Reading a minibinder interface, mutation by mutation

The target is a Fis family transcriptional regulator from the Burkholderia cepacia complex, possibly a single domain of it. Its site is a helical surface, with hydrophobic side chains bordered by polar and charged ones, against which a 67-residue minibinder lays its third and fourth helices.

Target sequence: MNVGLAYHMALEALRQGRATDTDMNHLALALNMAMALCELGRGADELSRVHEAQDALVRCEPYSRTVGHWIVNGDTYKLLCDVLGLHDQQLAQAKQKEIREACKYVNRQRHAGNVIRLEEVAGHDREAGIERGSAV

Starting binder: MEEVKELAARIQISFEDFAEYMEKRGFDRDDIELFYEYLKLEGMVESKDADSAFGILKEFVRKRRRR

The two are predicted to dock like this:
Amino acid sequence: MNVGLAYHMALEALRQGRATDTDMNHLALALNMAMALCELGRGADELSRVHEAQDALVRCEPYSRTVGHWIVNGDTYKLLCDVLGLHDQQLAQAKQKEIREACKYVNRQRHAGNVIRLEEVAGHDREAGIERGSAV
Amino acid sequence: MEEVKELAARIQISFEDFAEYMEKRGFDRDDIELFYEYLKLEGMVESKDADSAFGILKEFVRKRRRR
């Protein structure tokens, strides 16, 4: 998968009001990776701007759910453009090791989430009971 | 190959098992590690639950705000 192409296509879909959940996942992943690369030192002085973009993208969700499609205001769209432009530069400059470590950082957050809470909301109450046999 | 990719994306196969499979096919360890991480990220994009990339984004924001 071409990560750079995917989030640019997602950003265009968002601008046109036709972004899917998958598009929003591409944008979220790009912002999370941008944050991770900043943490590793690649573009570190832009970390606050990346945080702003992350906050803005999360804030669009309640309204988007109310109107039935993903939508952002013009200021948020502009901020996303700026930060994804930074991310383009990060990807162009980063060494393979930096990319690998950033991926690991983001992937660890999947496991750091409250799985018991998610399973309780999704109705997976057996997970709290230490269900070892569910992993094959 | 698609089954292995799918399993890695869903965190169904350990890195150790994935690396053993790939090393037998001549892939370098550093490339294998990067491929494994990319496959897991791809799973986040395809997910529709809290383990999705957007769900993880919300978690990063939540942790930052509530500290």
């Amino acid at each position: 998968m071409n990560v750079g192409l995917a989030y640019h296509m997602a950003l265009e879909a968002l601008r046109q009001g036709r972004a899917t959940d998958t598009d929003m996942n591409h944008l979220a992943l790009a912002l999370n990776m941008a944050m991770a690369l900043c943490e590793l030192g690649r573009g570190a002085d832009e970390l606050s701007r990346v945080h702003e973009a992350q906050d803005a993208l999360v804030r669009c969700e309640p309204y988007s759910r109310t109107v039935g499609h993903w939508i952002v205001n013009g200021d948020t769209y502009k901020l996303l453009c700026d930060v994804l432009g930074l991310h383009d530069q990060q990807l162009a400059q980063a060494k393979q090791k930096e990319i690998r470590e950033a991926c690991k950082y983001v992937n660890r957050q999947r496991h750091a989430g409250n799985v018991i809470r998610l399973e309780e909301v999704a109705g997976h109450d057996r997970e709290a009971g230490i269900e070892r046999g569910s992993a094959v | 190959m698609e089954e292995v990719k799918e399993l890695a994306a869903r965190i169904q196969i350990s890195f150790e098992d994935f690396a053993e499979y790939m090393e037998k096919r001549g892939f370098d360890r550093d490339d294998i590690e990067l491929f494994y991480e990319y496959l897991k990220l791809e799973g986040m994009v395809e997910s529709k639950d809290a383990d999705s990339a957007f769900g993880i984004l919300k978690e990063f924001v939540r942790k930052r705000r509530r500290r």

All structures and effects here come from computed predictions, not measurements. Each step mutates the working design, meaning the best binder so far, and is compared with it.

Does A53I damage binding to the target? It does; predicted binding suffers greatly. Binder Ala53, in helix 4, sits against target Asn25, Ala28 and Leu29. With isoleucine the binder cannot be placed reliably, which suggests too little room for a branched side chain.

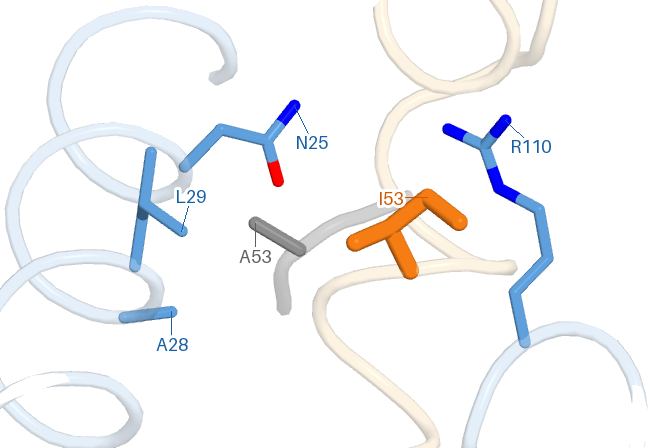
A53I laid onto the earlier pose, with the old side chain gray, the new one orange, and target Asn25, Ala28, Leu29 and Arg110 blue. Only one of the repeated predictions is pictured each time, with dashes for its possible hydrogen bonds; a bond that most other predictions lack is treated as absent in the text.

How does M44Q+I56A+V61A affect recognition of the target? Predicted recognition suffers. In helix 3, Gln44 trades methionine's packing against target Val106, Asn107 and Arg110 for a hydrogen bond to Arg110. Both helix 4 alanines only graze the target, and the binder shifts. Lost hydrophobic bulk is a plausible cause.

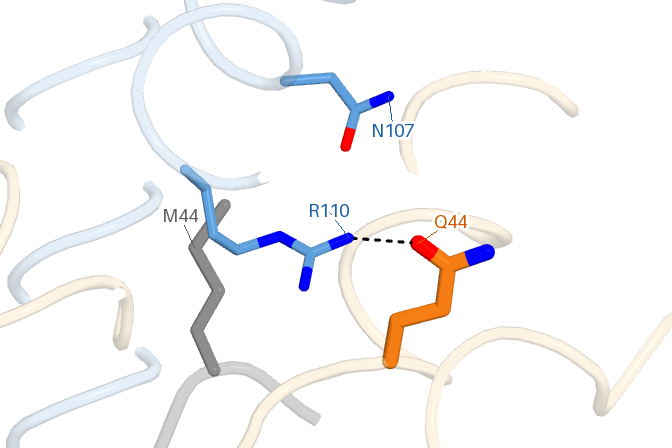
M44Q with target Asn107 and Arg110, overlaid in the new pose.

Does A50P disrupt association with the target? No, association is predicted to improve, and the mutation is kept. Binder Ala50, in the loop before helix 4, had no lasting contact, whereas proline rests against target His111. Proline may also stiffen the loop, helping offset polar contacts lost at target Asn25 and Lys104.

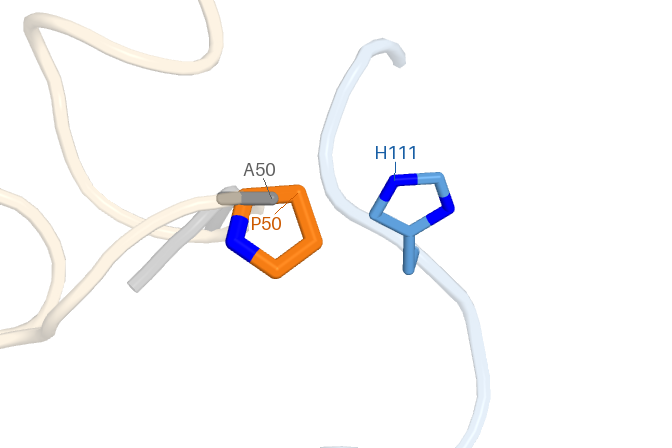
A50P with target His111, overlaid in the new pose.

Does L7M+L41V+I56N harm binding? It does; modelled binding falls sharply. Leu41 in binder helix 3 reached target Leu29, Met33, Cys103, Val106 and Asn107, and the shorter valine loses them all. Binder Asn56 retains only target Gln109, while position 7 stays out of contact. Vacating the hydrophobic patch probably matters, though that change is not isolated.

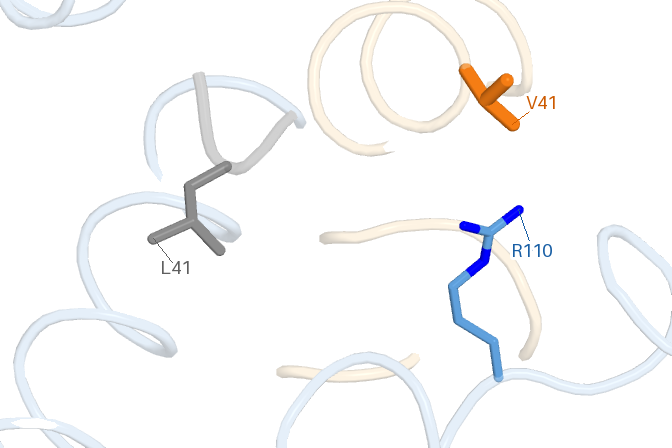
L41V with target Arg110, overlaid in the new pose.

What does E37G+F54N+F60E do to recognition? Computed recognition declines. Gly37 in helix 3 gives up hydrogen bonding to target Asn107. Helix 4 loses the rings that lay against target Leu57 and Trp70 (from position 54) and Met35 and Tyr105 (from position 60). The binder docks differently, its Asn54 now hydrogen bonding to target Arg110.

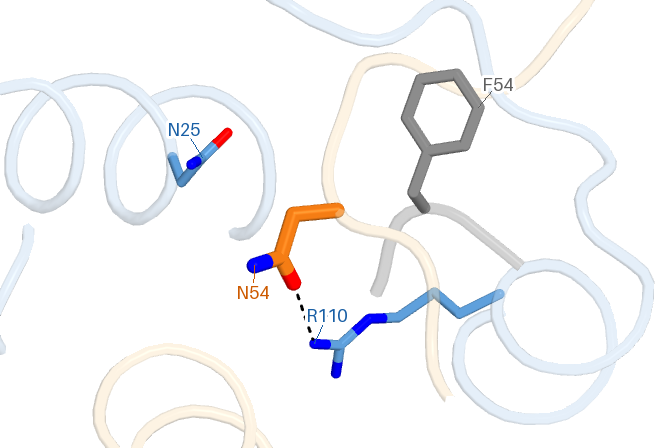
F54N with target Asn25 and Arg110, overlaid in the new pose.

Is association disrupted by E33Y+K40M+I56V? Yes, it is predicted to weaken. In helix 3, Tyr33 forfeits glutamate's salt bridge to target Arg100, and Met40 contacts target Arg110 in place of Asn107. Binder Val56 keeps isoleucine's partners, so the lost charge pair is a reasonable suspect.

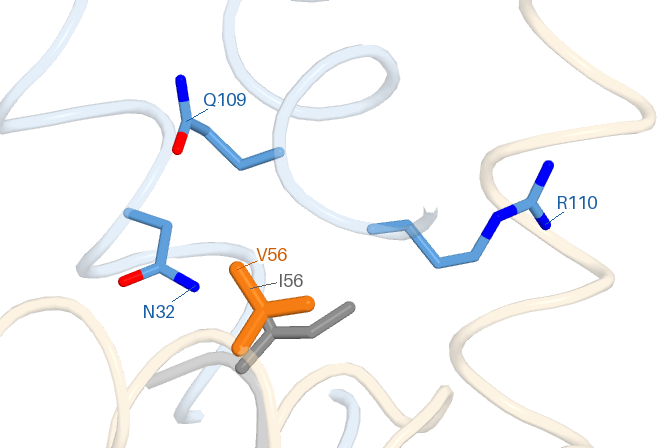
I56V with target Asn32, Gln109 and Arg110, overlaid in the new pose.

Does F54V+I56S+F60N damage binding? It does; predicted binding suffers severely. These helix 4 positions covered target residues including Trp70, Arg110 and Met35, respectively. With smaller or polar replacements, no dependable arrangement emerges, probably because so much nonpolar surface disappears at once.

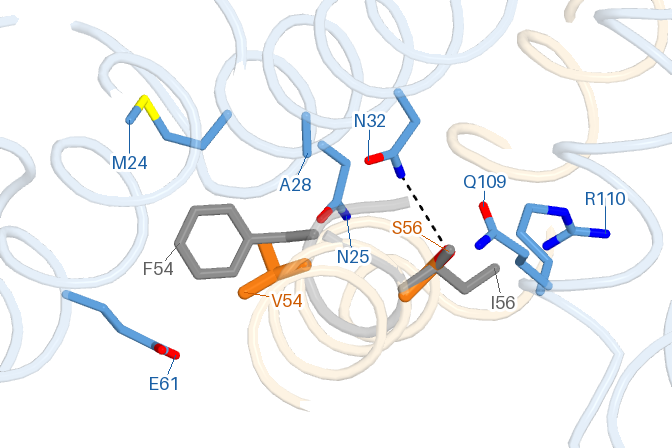
F54V+I56S with target residues including Ala28, Glu61, Gln109 and Arg110.

How does recognition respond to E2H+E33D+A53G? It is predicted to drop steeply. Binder position 2 makes no contact either way, but the shorter Asp33 loses the salt bridge to target Arg100. Gly53 leaves target Asn25 and Leu29 as the binder shifts. Glycine removes a packing methyl group and may also loosen helix 4.

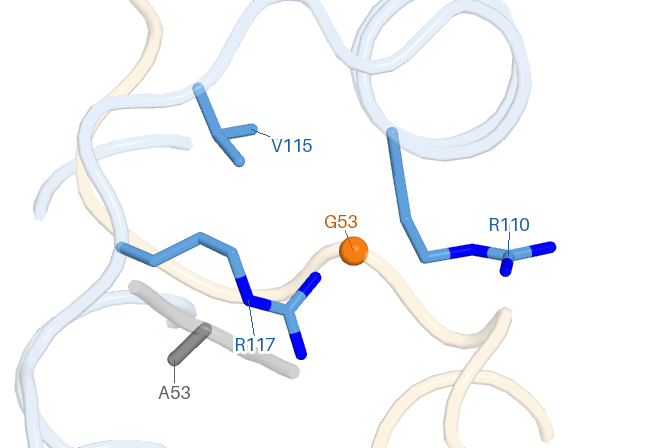
A53G with target Arg110, Val115 and Arg117, overlaid in the new pose.

Does R64V disrupt association? Yes, modelled association weakens. Arg64, late in binder helix 4, hydrogen bonded to target Gln54 and the His51 backbone and formed a salt bridge with Asp55. Valine merely leans on His51, so this polar patch appears to favor arginine's reach and charge.

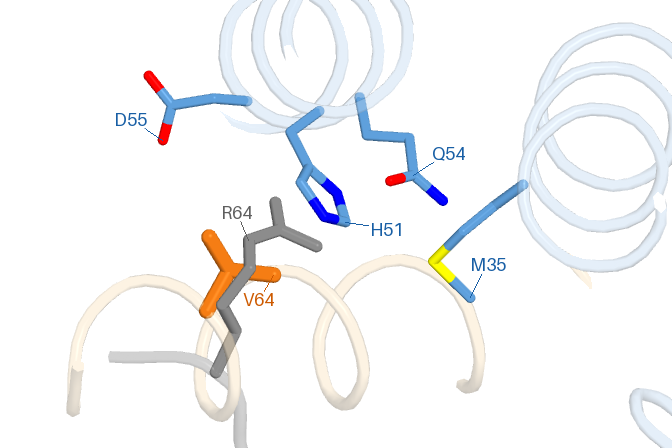
R64V with target Met35, His51, Gln54 and Asp55.

Is binding damaged by R10K+I11G+M44Q? It isn't; predicted binding improves, and all three join the working design. Lys10 and Gly11, where helix 1 runs into a loop, only brush the target, while Gln44 swaps packing for a hydrogen bond to target Asn107. Elsewhere, binder Val4 meets target Val121, and binder Ala9 and Asp17 gain hydrogen bonds to target Arg110 and Leu118. Glycine's flexibility may let the first two helices settle there. M44Q also appeared in a losing combination, so its own contribution is unclear.

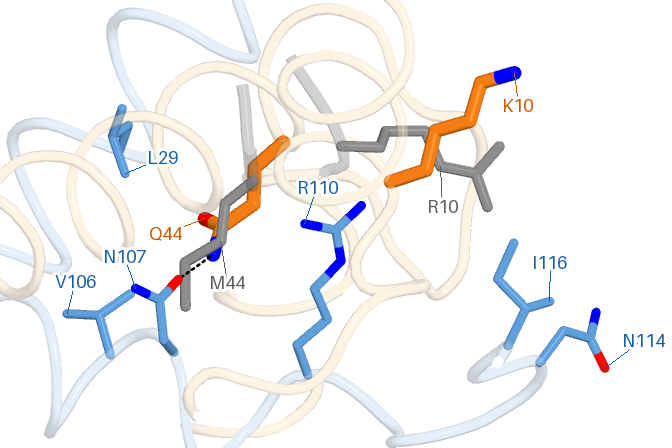
M44Q+R10K with target residues including Val106, Asn107, Arg110 and Ile116.

What is the effect of L7I+E20R+E37D on recognition? Predicted recognition suffers. Binder Leu7 in helix 1 and Glu20 in helix 2 lay against target Ile116 and Leu118, and their replacements let go. Binder Asp37 keeps its charge but loses target Lys104 and Asn107, suggesting that length matters there.

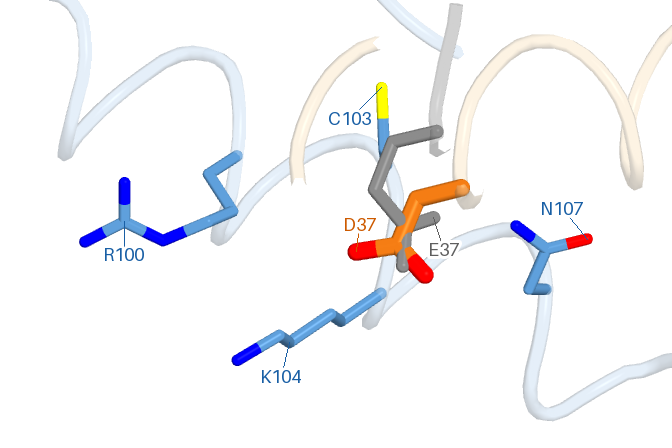
E37D with target Arg100, Cys103, Lys104 and Asn107.

Does L7I+E37H+D49Y disrupt association? Yes, computed association is much weaker. Binder Ile7 again loses target Ile116, and contacts with target Asn114, Leu118 and Val121 also lapse. Binder His37 keeps the backbone hydrogen bond to target Asn107 but not the side-chain one. These losses seem to outweigh any relief from removing binder Asp49's negative charge near target Glu61.

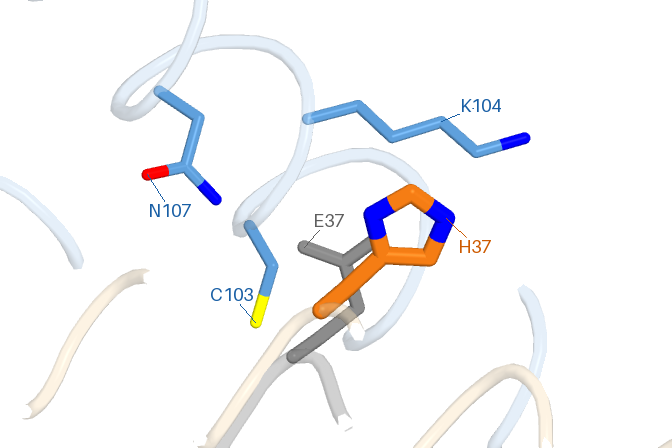
E37H with target Cys103, Lys104 and Asn107, overlaid in the new pose.

Does Q12E+Y21F+F60L harm binding? It does; predicted binding declines. In the binder's first loop, Glu12 loses backbone pairing with target Ile116. Phe21 in helix 2 lacks the hydroxyl for bonding to target Asp125 and also leaves Leu118. Binder Leu60 holds target Met35 and Gln109 but drops Asn32 and Tyr105, and the binder shifts.

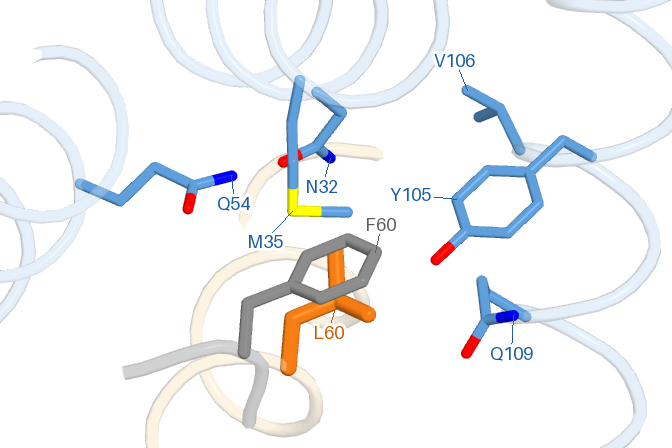
F60L with target residues including Asn32, Met35, Tyr105 and Gln109.

How does L34Y affect recognition? Predicted recognition looks essentially the same, so leucine stays. At this helix 3 position, tyrosine keeps target Gln96 and Arg100 and adds Ile99. Packing lost elsewhere, at target Val121 and Asn107, may cancel the gain.

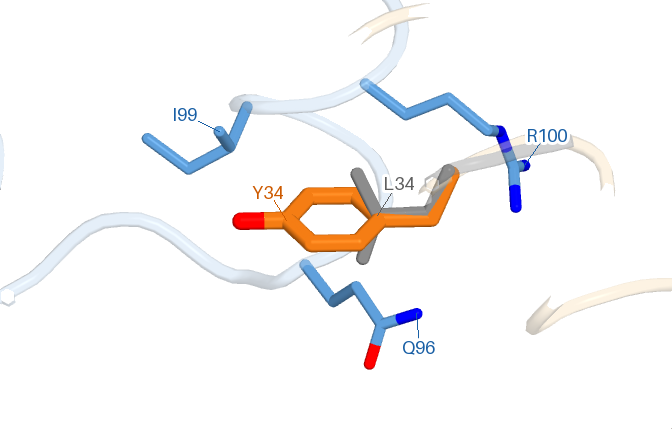
L34Y with target Gln96, Ile99 and Arg100.

Does V4I+D49G+F60L disrupt association? No, association is predicted to strengthen, and all three are carried forward. Binder Ile4 loses target Val121, while Leu60 keeps target Asn32, Met35 and Gln109 but not Tyr105. Gly49 removes the binder loop's like charge near target Glu61, and neighboring Ser47 and Asp51 regain contacts with target Asn25 and Arg110. Less repulsion and a more pliable loop may explain this, though no mutation is tested alone. F60L has now accompanied both a loss and a gain.

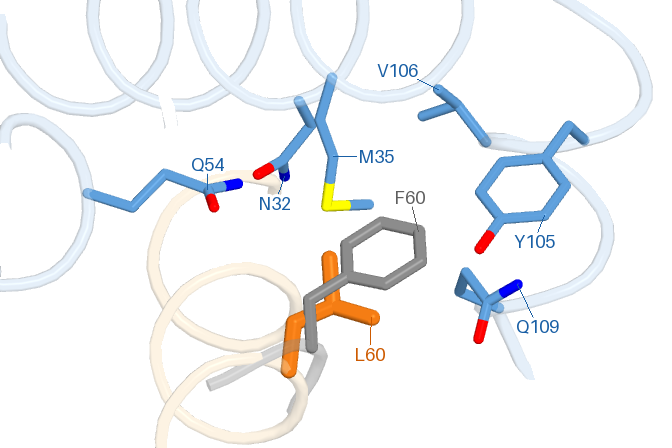
F60L with target residues including Asn32, Met35, Val106 and Gln109.

Does Y38L damage binding? It doesn't; modelled binding is about level, and tyrosine stays. Tyr38 in binder helix 3 touched target Met1, Ile99 and Cys103, whereas leucine only skims Cys103. The contacts do not explain why this costs so little.

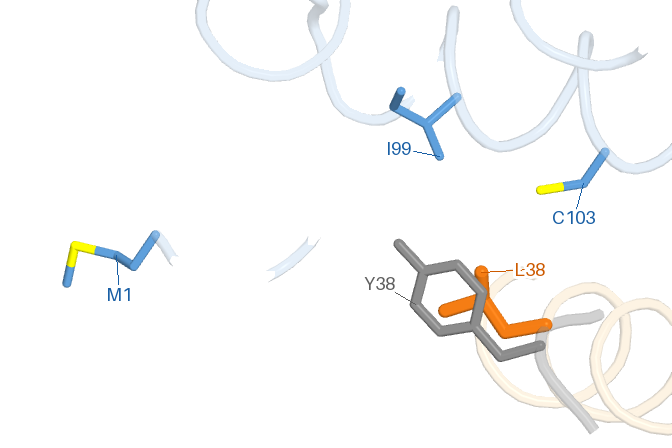
Y38L with target Met1, Ile99 and Cys103.

The best design overall carries V4I+R10K+I11G+M44Q+D49G+A50P+F60L. It is predicted to bind far better than the starting binder, with a confidently modelled interface.

Final binder: MEEIKELAAKGQISFEDFAEYMEKRGFDRDDIELFYEYLKLEGQVESKGPDSAFGILKELVRKRRRR

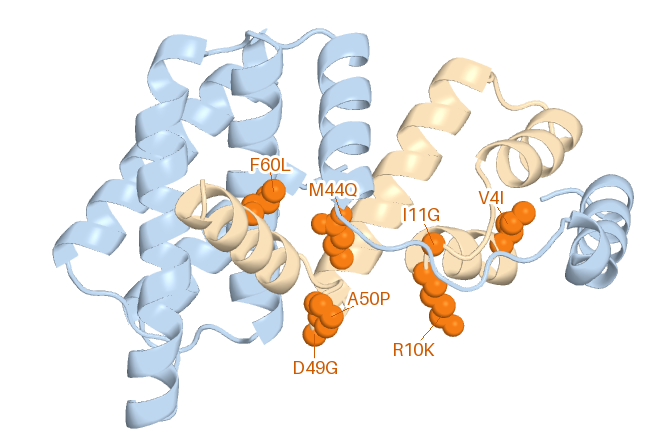
The final complex, with the target pale blue, the binder pale orange, and side chains that differ from the start as orange spheres.

Against this target, the predictions favor a closely fitted hydrophobic center on binder helices 3 and 4: leucine at 41, a small alanine at 53, phenylalanine at 54, and substantial nonpolar side chains at 56, 60 and 61. Around it they favor long charged side chains, with binder Glu33 facing target Arg100, Glu37 facing target Asn107, and Arg64 facing target Asp55. They also favor glycine at loop positions 11 and 49, proline at 50, and keeping binder Leu7, Gln12, Glu20 and Tyr21 against the target's Asn114 to Leu118 stretch. Binder positions 34 and 38 tolerate the swaps tried.

The predictions argue against adding bulk at 53, shortening 33, 37, 41 or 64, and making the contact face of helix 4 small or polar. Of these preferences, only those at 50, 53 and 64 rest on single mutations, and the rest are inferred from combinations.